The target is a DUF3558 domain-containing protein from Corynebacterium, possibly just one domain of it. Its site spans strands and the loops beside them, and the binder was a 113-residue nanobody, numbered sequentially along its chain.

Target sequence: MRTYTLAPLLAATLLAGCSSTTLIDAPSAPTNAPPSDASGQKAFVFESGTVPIGDFDPFALAPEDYFDPCNDITEDEFRRAGFTGEIKRSTDGEIDSPHGNSFCMFSEPGTFQSKGIANSDGNRSQAEQTRVMVDGIESNILPEIYVYRQEMPLVTTHPCIAQVDTMRGAIGTFFFSLDESYSFDDYCQIAVDLLEQLYLSGAHS

Starting nanobody: QVQLQESGGGLVQAGGSLRLSCAASGNSSALYFVGWYRQAPGKEREFVAAIIFHDSTKYADSVKGRFTISRDNAKNTVYLQMNSLKPEDTAVYYCASLLLGYWGQGTQVTVSS

Modelled complex:
């Protein structure tokens, strides 16, 4: 079942009467650049503002400076990225998080699946020291993504976290399902896909 | 730091009932994805039931129709109601925060014939 479908180029747009060589000109139209901030640094670009991708020091970044994905990403931006179903946001009572907790989950009613997103004060270096890193899951679109799992050695159903560091703290996504047809690698790939799609949403115009 | 505390285990005759509780202290999101697992002597820990934040539930085939998982958000507690208990239900029962990766210490359930 190998189908390679070459996208047909529109070669049939000949203008009558003038020039038979007016095939579609060279692609001088601007290609979409990777989403970036005003300085050209890679960034998530949301209606609420930009979130530049880069290192942060969790001991220096003030709690109020952390990105708040669950309130600053619109529902439309979430849906375009593949977060569908009903949303449940963390609310009051999460205040003892040092970075101001922003955590929300999406689930279709009647399923045993959830897609989630949170901010984090744990950067890549801390994750490498405290988590089980997952190798072999990579993103060409956003190579800064790193992937890790929770340490639950006797449980076969646990979250896989795809995460990226930003100047406003880390952003992590996950997929979780009790459906036994999903592998752990599926969890990880779906988590990466969600984060990639949030990043790519800034390419819309 | 999240802590999970199971309670409600004990000795019961076959056909009887028990209700297990899993209470979380601290972060309420600890109970958004909760699984109950059990481990009988000499066996691997196995899945029993789970509940997610939408109150959607899943059960192992061996307990379906006999066990009911539920949540009380006001008490930050998840329950496992176990009815029609059988000797093969004898195990240590653990709750787990599946999102945060924390386990409770477990509570013993013993079903005598």
């Amino acid at each position: 079942m190998r189908t390679y479908t070459l996208a047909p180029l529109l070669a049939a747009t000949l203008l009558a009467g003038c020039s038979s060589t007016t095939l579609i000109d060279a692609p001088s139209a601007p290609t979409n650049a990777p989403p970036s901030d005003a300085s050209g640094q890679k960034a998530f670009v949301f209606e609420s503002g930009t979130v530049p991708i880069g290192d942060f020091d969790p001991f220096a970044l003030a709690p109020e400076d952390y990105f708040d994905p669950c309130n600053d990403i619109t529902e439309d931006e979430f849906r375009r990225a593949g977060f569908t179903g009903e949303i449940k946001r963390s609310t009051d009572g999460e205040i003892d998080s040092p970075h101001g907790n922003s955590f929300c989950m999406f689930s279709e009613p009647g399923t045993f699946q959830s897609k989630g997103i949170a901010n984090s004060d744990g950067n890549r270096s801390q994750a490498e020291q405290t988590r089980v890193m997952v190798d072999g899951i990579e993103s060409n679109i956003l190579p800064e993504i790193y992937v890790y799992r929770q340490e639950m050695p006797l449980v076969t159903t646990h979250p896989c976290i795809a995460q990226v560091d930003t100047m406003r703290g880390a952003i992590g996504t996950f997929f979780f399902s009790l459906d036994e047809s999903y592998s752990f690698d599926d969890y990880c790939q779906i988590a990466v896909d969600l984060l990639e799609q949030l990043y790519l949403s800034g390419a819309h115009s | 730091q999240v802590q999970l505390q199971e309670s409600g285990g004990g000795l019961v005759q076959a056909g009887g009932s028990l209700r297990l509780s899993c209470a979380a202290s601290g972060n309420s999101s600890a109970l958004y994805f909760v699984g109950w697992y059990r481990q009988a002597p000499g066996k691997e820990r196995e899945f029993v039931a789970a509940i997610i934040f939408h109150d959607s539930t899943k059960y192992a085939d061996s307990v379906k129709g006999r066990f009911t998982i539920s949540r009380d958000n006001a008490k930050n507690t998840v329950y496992l109601q176990m009815n029609s208990l059988k000797p093969e239900d004898t195990a240590v029962y653990y709750c787990a925060s599946l999102l945060l990766g924390y386990w409770g210490q477990g509570t013993q359930v013993t079903v005598s014939s």

All structures and binding outcomes here were predicted by computation, and none was measured. In the starting model, the nanobody's CDR1 and CDR3 covered the target's strand residues Phe103, Met105, Phe174 and Phe176. CDR2 reached from target Glu86 and Ser107 to Phe112 and Leu178, while the framework met target Met152, Leu154 and Val155.

The first candidate, A50K/I52M in CDR2, was a poorer predicted binder than the start. Binder Ala50 had rested against target Leu178, while Ile52 only grazed the surface. No reliable pose emerged, but a long, charged lysine may have fitted badly beside that leucine.

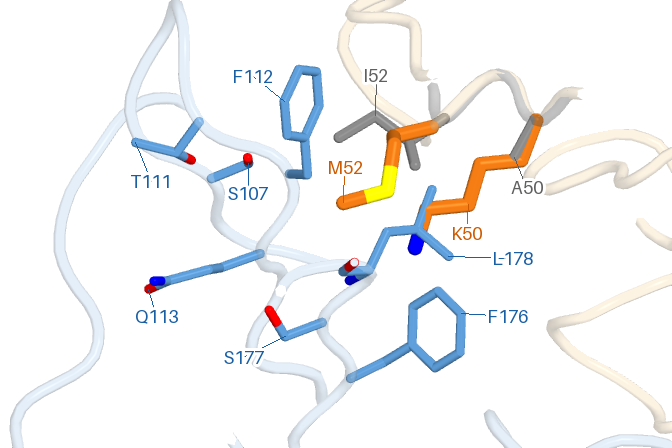
A50K/I52M laid onto the earlier pose near target Ser107, Phe112 and Leu178, with old side chains gray, new ones orange and target residues blue. These views use one predicted model apiece and draw its polar contacts as dashes; some don't hold up in repeat predictions, and the text doesn't count them.

With Y32F/F33R in CDR1, predicted affinity fell sharply, and the complex could not be modelled with confidence. Binder Tyr32 had packed against target Lys88, Phe103 and Met105, and Phe33 against Met105, Ser114, Phe174 and Phe176. Arginine probably brought a charge into a patch too greasy to accommodate it.

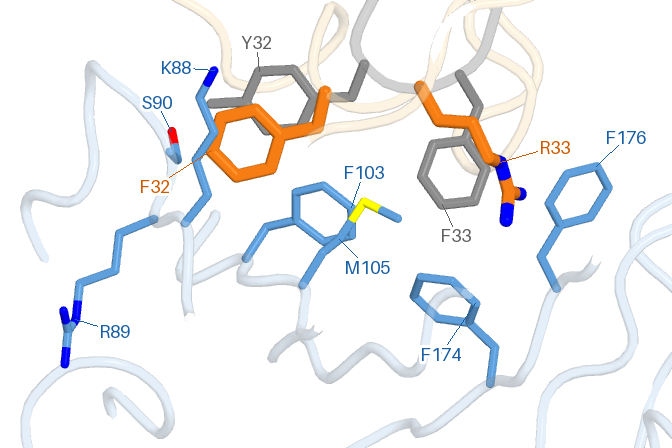
Y32F/F33R beside target Lys88, Phe103, Met105, Phe174 and Phe176.

Y32L/F33R also greatly reduced predicted binding, again without a dependable pose. The shared Arg33 was the likeliest cause, although it was never tested alone.

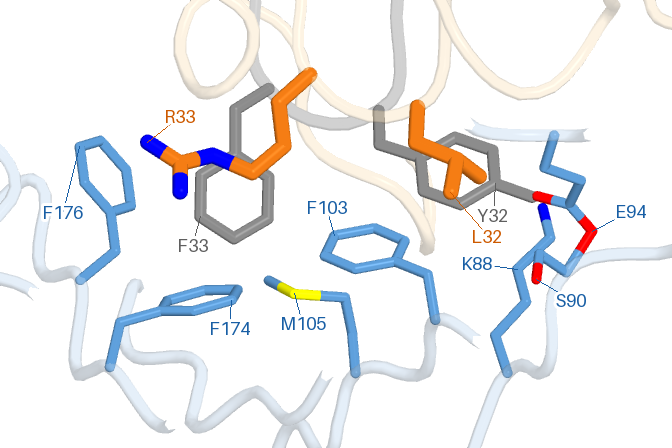
Y32L/F33R beside target Phe103, Met105, Phe174 and Phe176.

Predicted affinity decreased with F53I/L98R/L100F. In CDR2, Phe53 had lain across target Lys88, Met105, Phe106 and Ser107. In CDR3, Leu98 had contacted target Met152 and Phe176, while Leu100 was peripheral. The new pose was uncertain, but trading nonpolar packing for a charge at 98 was a plausible cost.

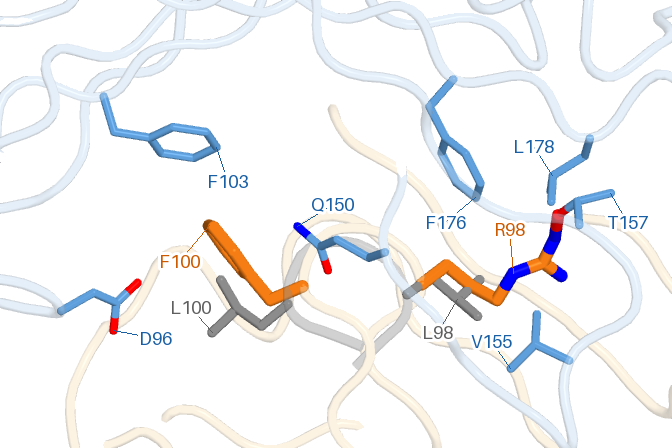
L98R/L100F near target Gln150, Val155 and Phe176.

Y32R/F53Y/L99F gave a poorer predicted binder. It altered the binder's Tyr32 and Phe53 along with Leu99, which had sat against target Phe103 and Phe174. With no trustworthy pose, added charge and added bulk could not be separated as causes.

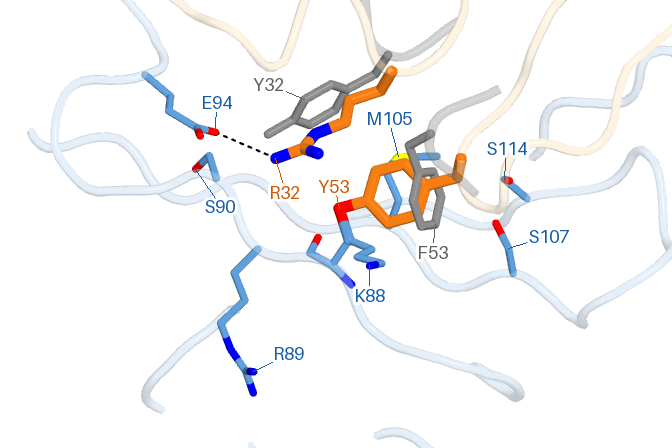
Y32R/F53Y near target Lys88, Met105 and Ser107.

K58A/S97D left predicted binding essentially unchanged. Binder Lys58 had packed on target Phe112 and Leu178 and hydrogen-bonded to the latter's backbone. Alanine kept only Phe112, Asp97 found no steady partner, and the pose shifted. The lysine therefore seemed dispensable, but the start remained the running best.

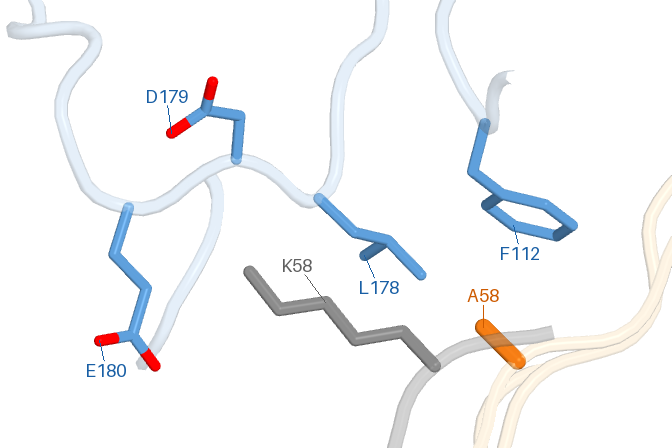
K58A near target Phe112, Leu178 and Asp179.

S28D/T57A improved predicted binding and became the running best. In CDR1, Ser28 had hydrogen-bonded to target Glu94. Asp28 instead bonded to the Ser90 and Thr91 side chains and the Thr91 backbone, and its own backbone bonded to Asp92. A carboxylate accepts hydrogen bonds well, which may have outweighed the like charge of target Asp92. Binder position 57 only brushed target Phe112 before and after. Elsewhere, binder Phe33 left target Met105 and Ser114 and reached Leu178.

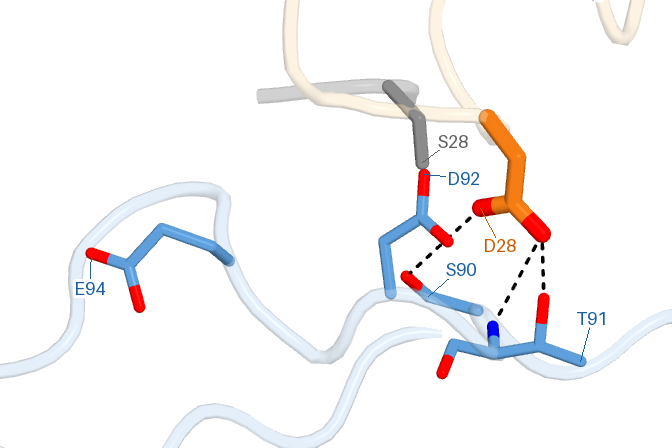
S28D beside target Ser90, Thr91, Asp92 and Glu94.

Predicted affinity rose with F33V/I52L/H54N, and these edits were carried forward. Binder Val33 kept target Phe176 but gave up Phe112 and Leu178. Leu52, unlike the isoleucine, packed on target Phe112, and binder Ala50 regained Leu178. Asn54 lost the histidine's packing but kept its hydrogen bonds to target Ser107 and the Glu108 backbone, adding one to the Thr111 backbone. A smaller residue at 33 may have let CDR2 settle, though no edit could be credited individually.

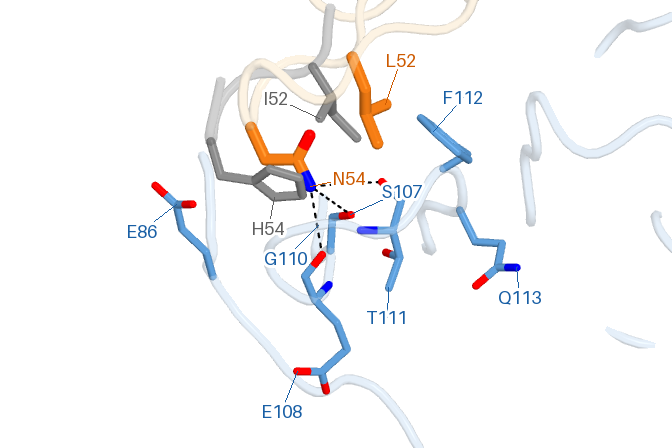
I52L/H54N near target Ser107, Glu108, Thr111 and Phe112.

L52Y/F53L/N54Q made no real difference to predicted affinity and was not kept. Binder Tyr52 added hydrogen bonds to the backbone of target Phe112 and Leu178, while Leu53 retained only Lys88 and Met105. Gln54 traded the asparagine's backbone bonds for one to target Glu86, still holding Ser107. Gains and losses may have cancelled.

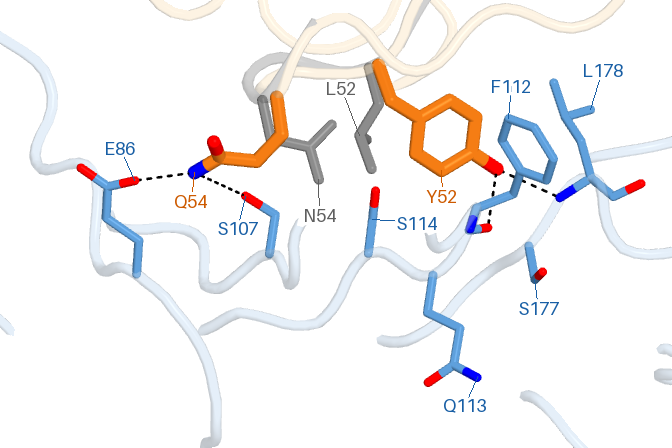
L52Y/N54Q near target Glu86, Ser107, Phe112 and Leu178.

F53K/S56H/L100M was a far poorer predicted binder, with no credible pose. Lysine at 53 would have replaced a packed ring with a positive charge beside target Lys88. The edits also removed binder Ser56, which had bonded to the target's Thr111 backbone, and Leu100, whose backbone had bonded to Gln150.

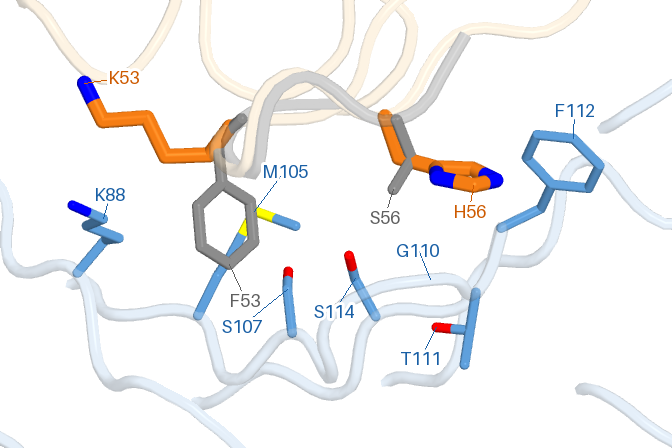
F53K/S56H near target Lys88, Met105, Thr111 and Phe112.

S29G/S56P/A57P reduced predicted binding. Binder Gly29 scarcely reached target Phe103, where serine had packed. Pro56, which cannot donate a hydrogen bond, lost the Thr111 link and most contact with Phe112, while position 57 stayed marginal. Binder Asp55 gained bonds to that target loop, apparently without making up the loss.

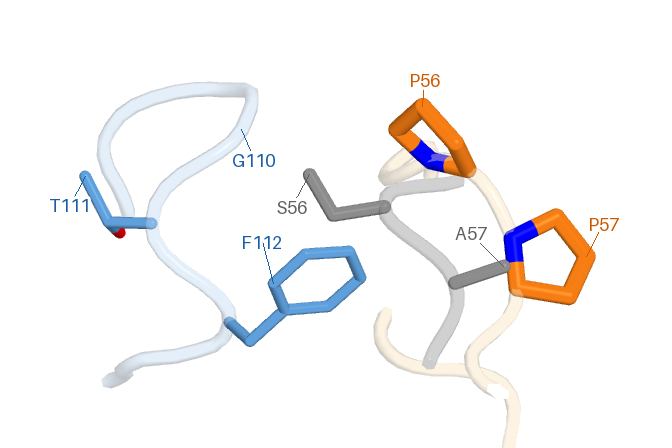
S56P/A57P beside target Gly110, Thr111 and Phe112.

For F53M/G101N, predicted affinity decreased. Binder Met53 held only target Lys88, losing Met105, Phe106 and Ser107, so a flexible chain seemed to cover this strand surface less well than a ring. Asn101 in CDR3 was as peripheral as the glycine, but framework Trp103 lost target Met152 and its bond to the Pro153 backbone.

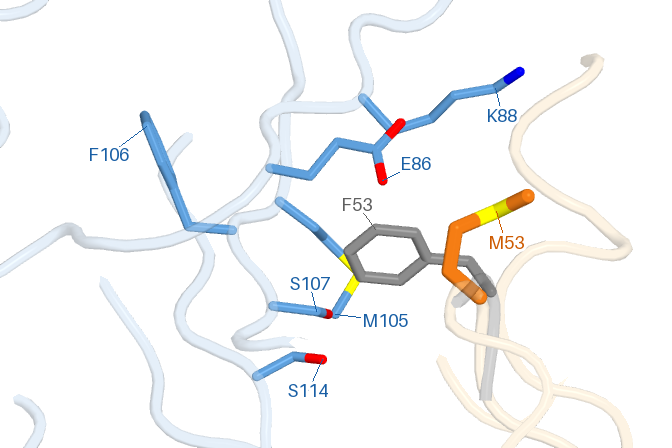
F53M near target Lys88, Met105, Phe106 and Ser107.

G26N/L52R/A57K brought a steep fall in predicted affinity, and no convincing pose was found. Binder Gly26 and Ala57 had made only glancing contact, whereas Leu52 had packed on target Phe112. Placing a bulky, charged arginine there was a possible cause.

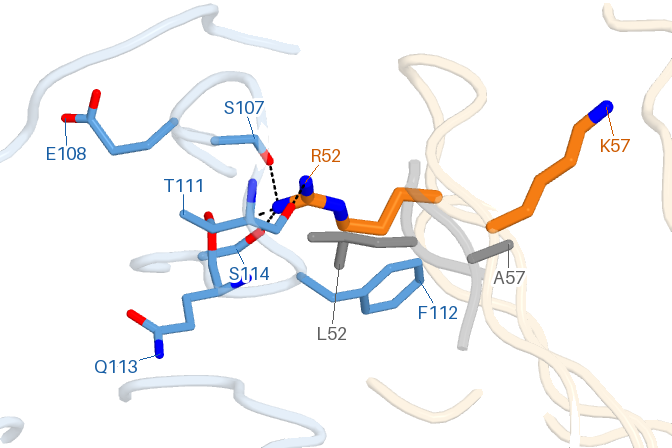
L52R/A57K near target Ser107, Thr111 and Phe112.

D28S/N54H, which restored two starting residues, lowered predicted affinity. Binder Ser28 still bonded to target Thr91 and Asp92 but lost Ser90 and the Thr91 backbone. His54 packed along target Ser107 to Pro109 but lacked the asparagine's bonds to Ser107 and the Thr111 backbone. This supported the Asp28 and Asn54 pair without separating their effects.

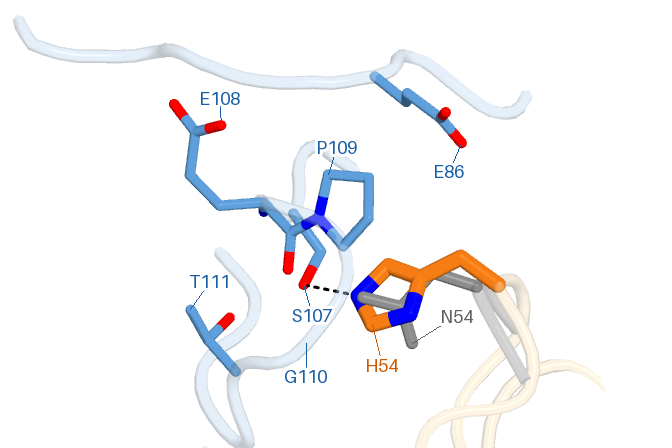
N54H near target Ser107, Glu108, Pro109 and Thr111.

Predicted binding was reduced by L52K/N54T. Binder Lys52 still packed on target Phe112 and formed hydrogen bonds to Ser107, Thr111 and the Gln113 backbone. Thr54, however, made only packing contacts, and binder Ser56 lost Phe112. The new bonds perhaps did not repay the cost of burying a charge and losing the asparagine's amide.

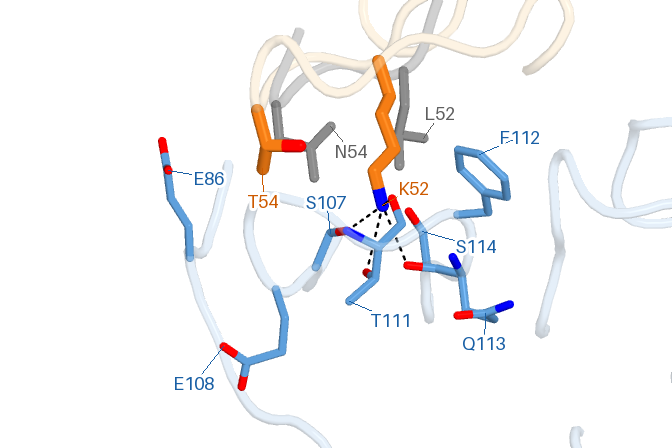
L52K/N54T near target Glu86, Ser107, Thr111 and Phe112.

Y32F/K58Y was a better predicted binder and took over as the running best. Binder Phe32 gave up the tyrosine's hydrogen bonds to the backbone of target Arg89 and Ser90, but packed along Lys88 to Ser90, Phe103 and Met105. Tyr58 exchanged the lysine's bond to the Leu178 backbone for broader packing on target Phe112, Leu178 and Asp179. Binder Val33 also gained target Met105, and Leu52 gained Leu178. Wider nonpolar coverage probably outweighed the lost bonds.

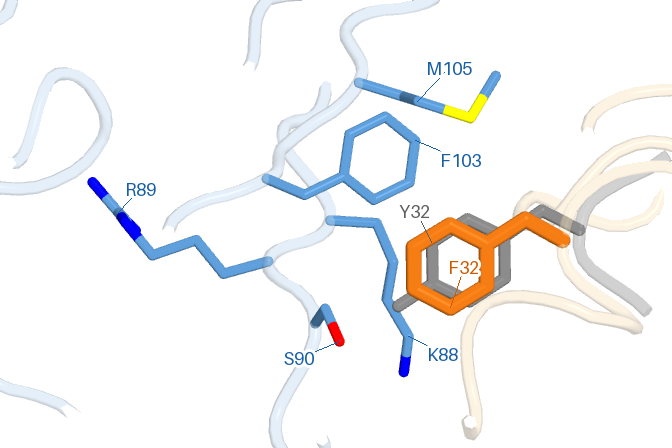
Y32F beside target Lys88, Arg89, Ser90, Phe103 and Met105.

With F53Y/A57I/Y58I, predicted affinity fell. Binder Tyr53 gained hydrogen bonds to target Ser107 and the nearby backbone, but no longer packed on Glu86 or Phe106, and Val33 lost Met105. Ile58 touched the same target residues as the tyrosine, and Ile57 remained marginal. The contacts did not clearly explain the decline.

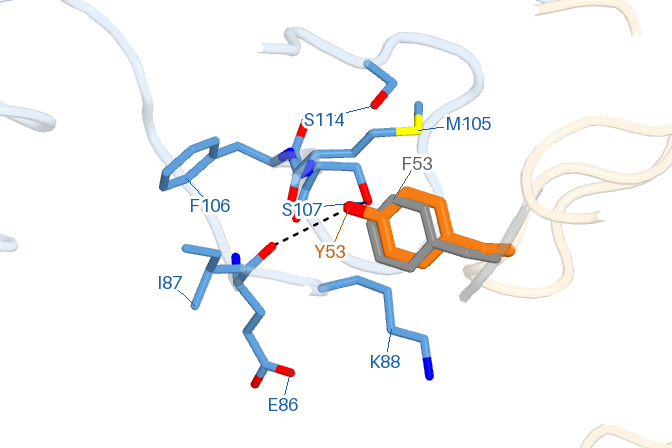
F53Y near target Glu86, Lys88, Met105, Phe106 and Ser107.

The best design overall was the sixteenth candidate, carrying S28D/Y32F/F33V/I52L/H54N/T57A/K58Y. It was a far better predicted binder than the start, and its interface was modelled with moderate confidence.

Final nanobody: QVQLQESGGGLVQAGGSLRLSCAASGNDSALFVVGWYRQAPGKEREFVAAILFNDSAYYADSVKGRFTISRDNAKNTVYLQMNSLKPEDTAVYYCASLLLGYWGQGTQVTVSS

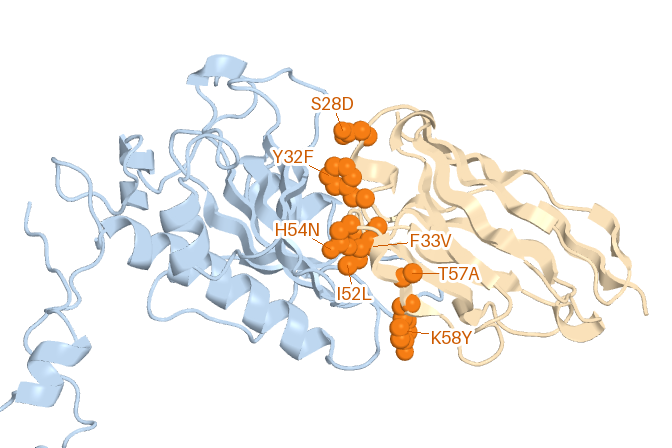
The final complex, with the target pale blue, the binder pale orange and side chains that differ from the start as orange spheres.

The predictions favored a nonpolar center with hydrogen bonds at its edges. In the center, binder Phe32, Val33 and Leu99 covered target Phe103, Met105, Phe174 and Phe176, and Phe53 lay across Lys88 and Met105 to Ser107. Binder Ala50, Leu52 and Tyr58 gathered around target Phe112 and Leu178, while Leu98 and Trp103 met Met152. At the edges, the favored side chains were short and polar: Asp28 for target Ser90 and Thr91, Asn54 for Glu86 and Ser107, and Ser56 for the Thr111 backbone.

Because edits always came in groups, these preferences remain inferences. The predictions argued most consistently against arginine or lysine in the packed region, at binder positions 32, 33, 50, 52, 53 and 98, and also disfavored the candidate with prolines at 56 and 57. No candidate that replaced Phe53 improved predicted binding, though one with leucine broke even, and extra hydrogen bonds from 52 or 53 were never enough to raise predicted affinity.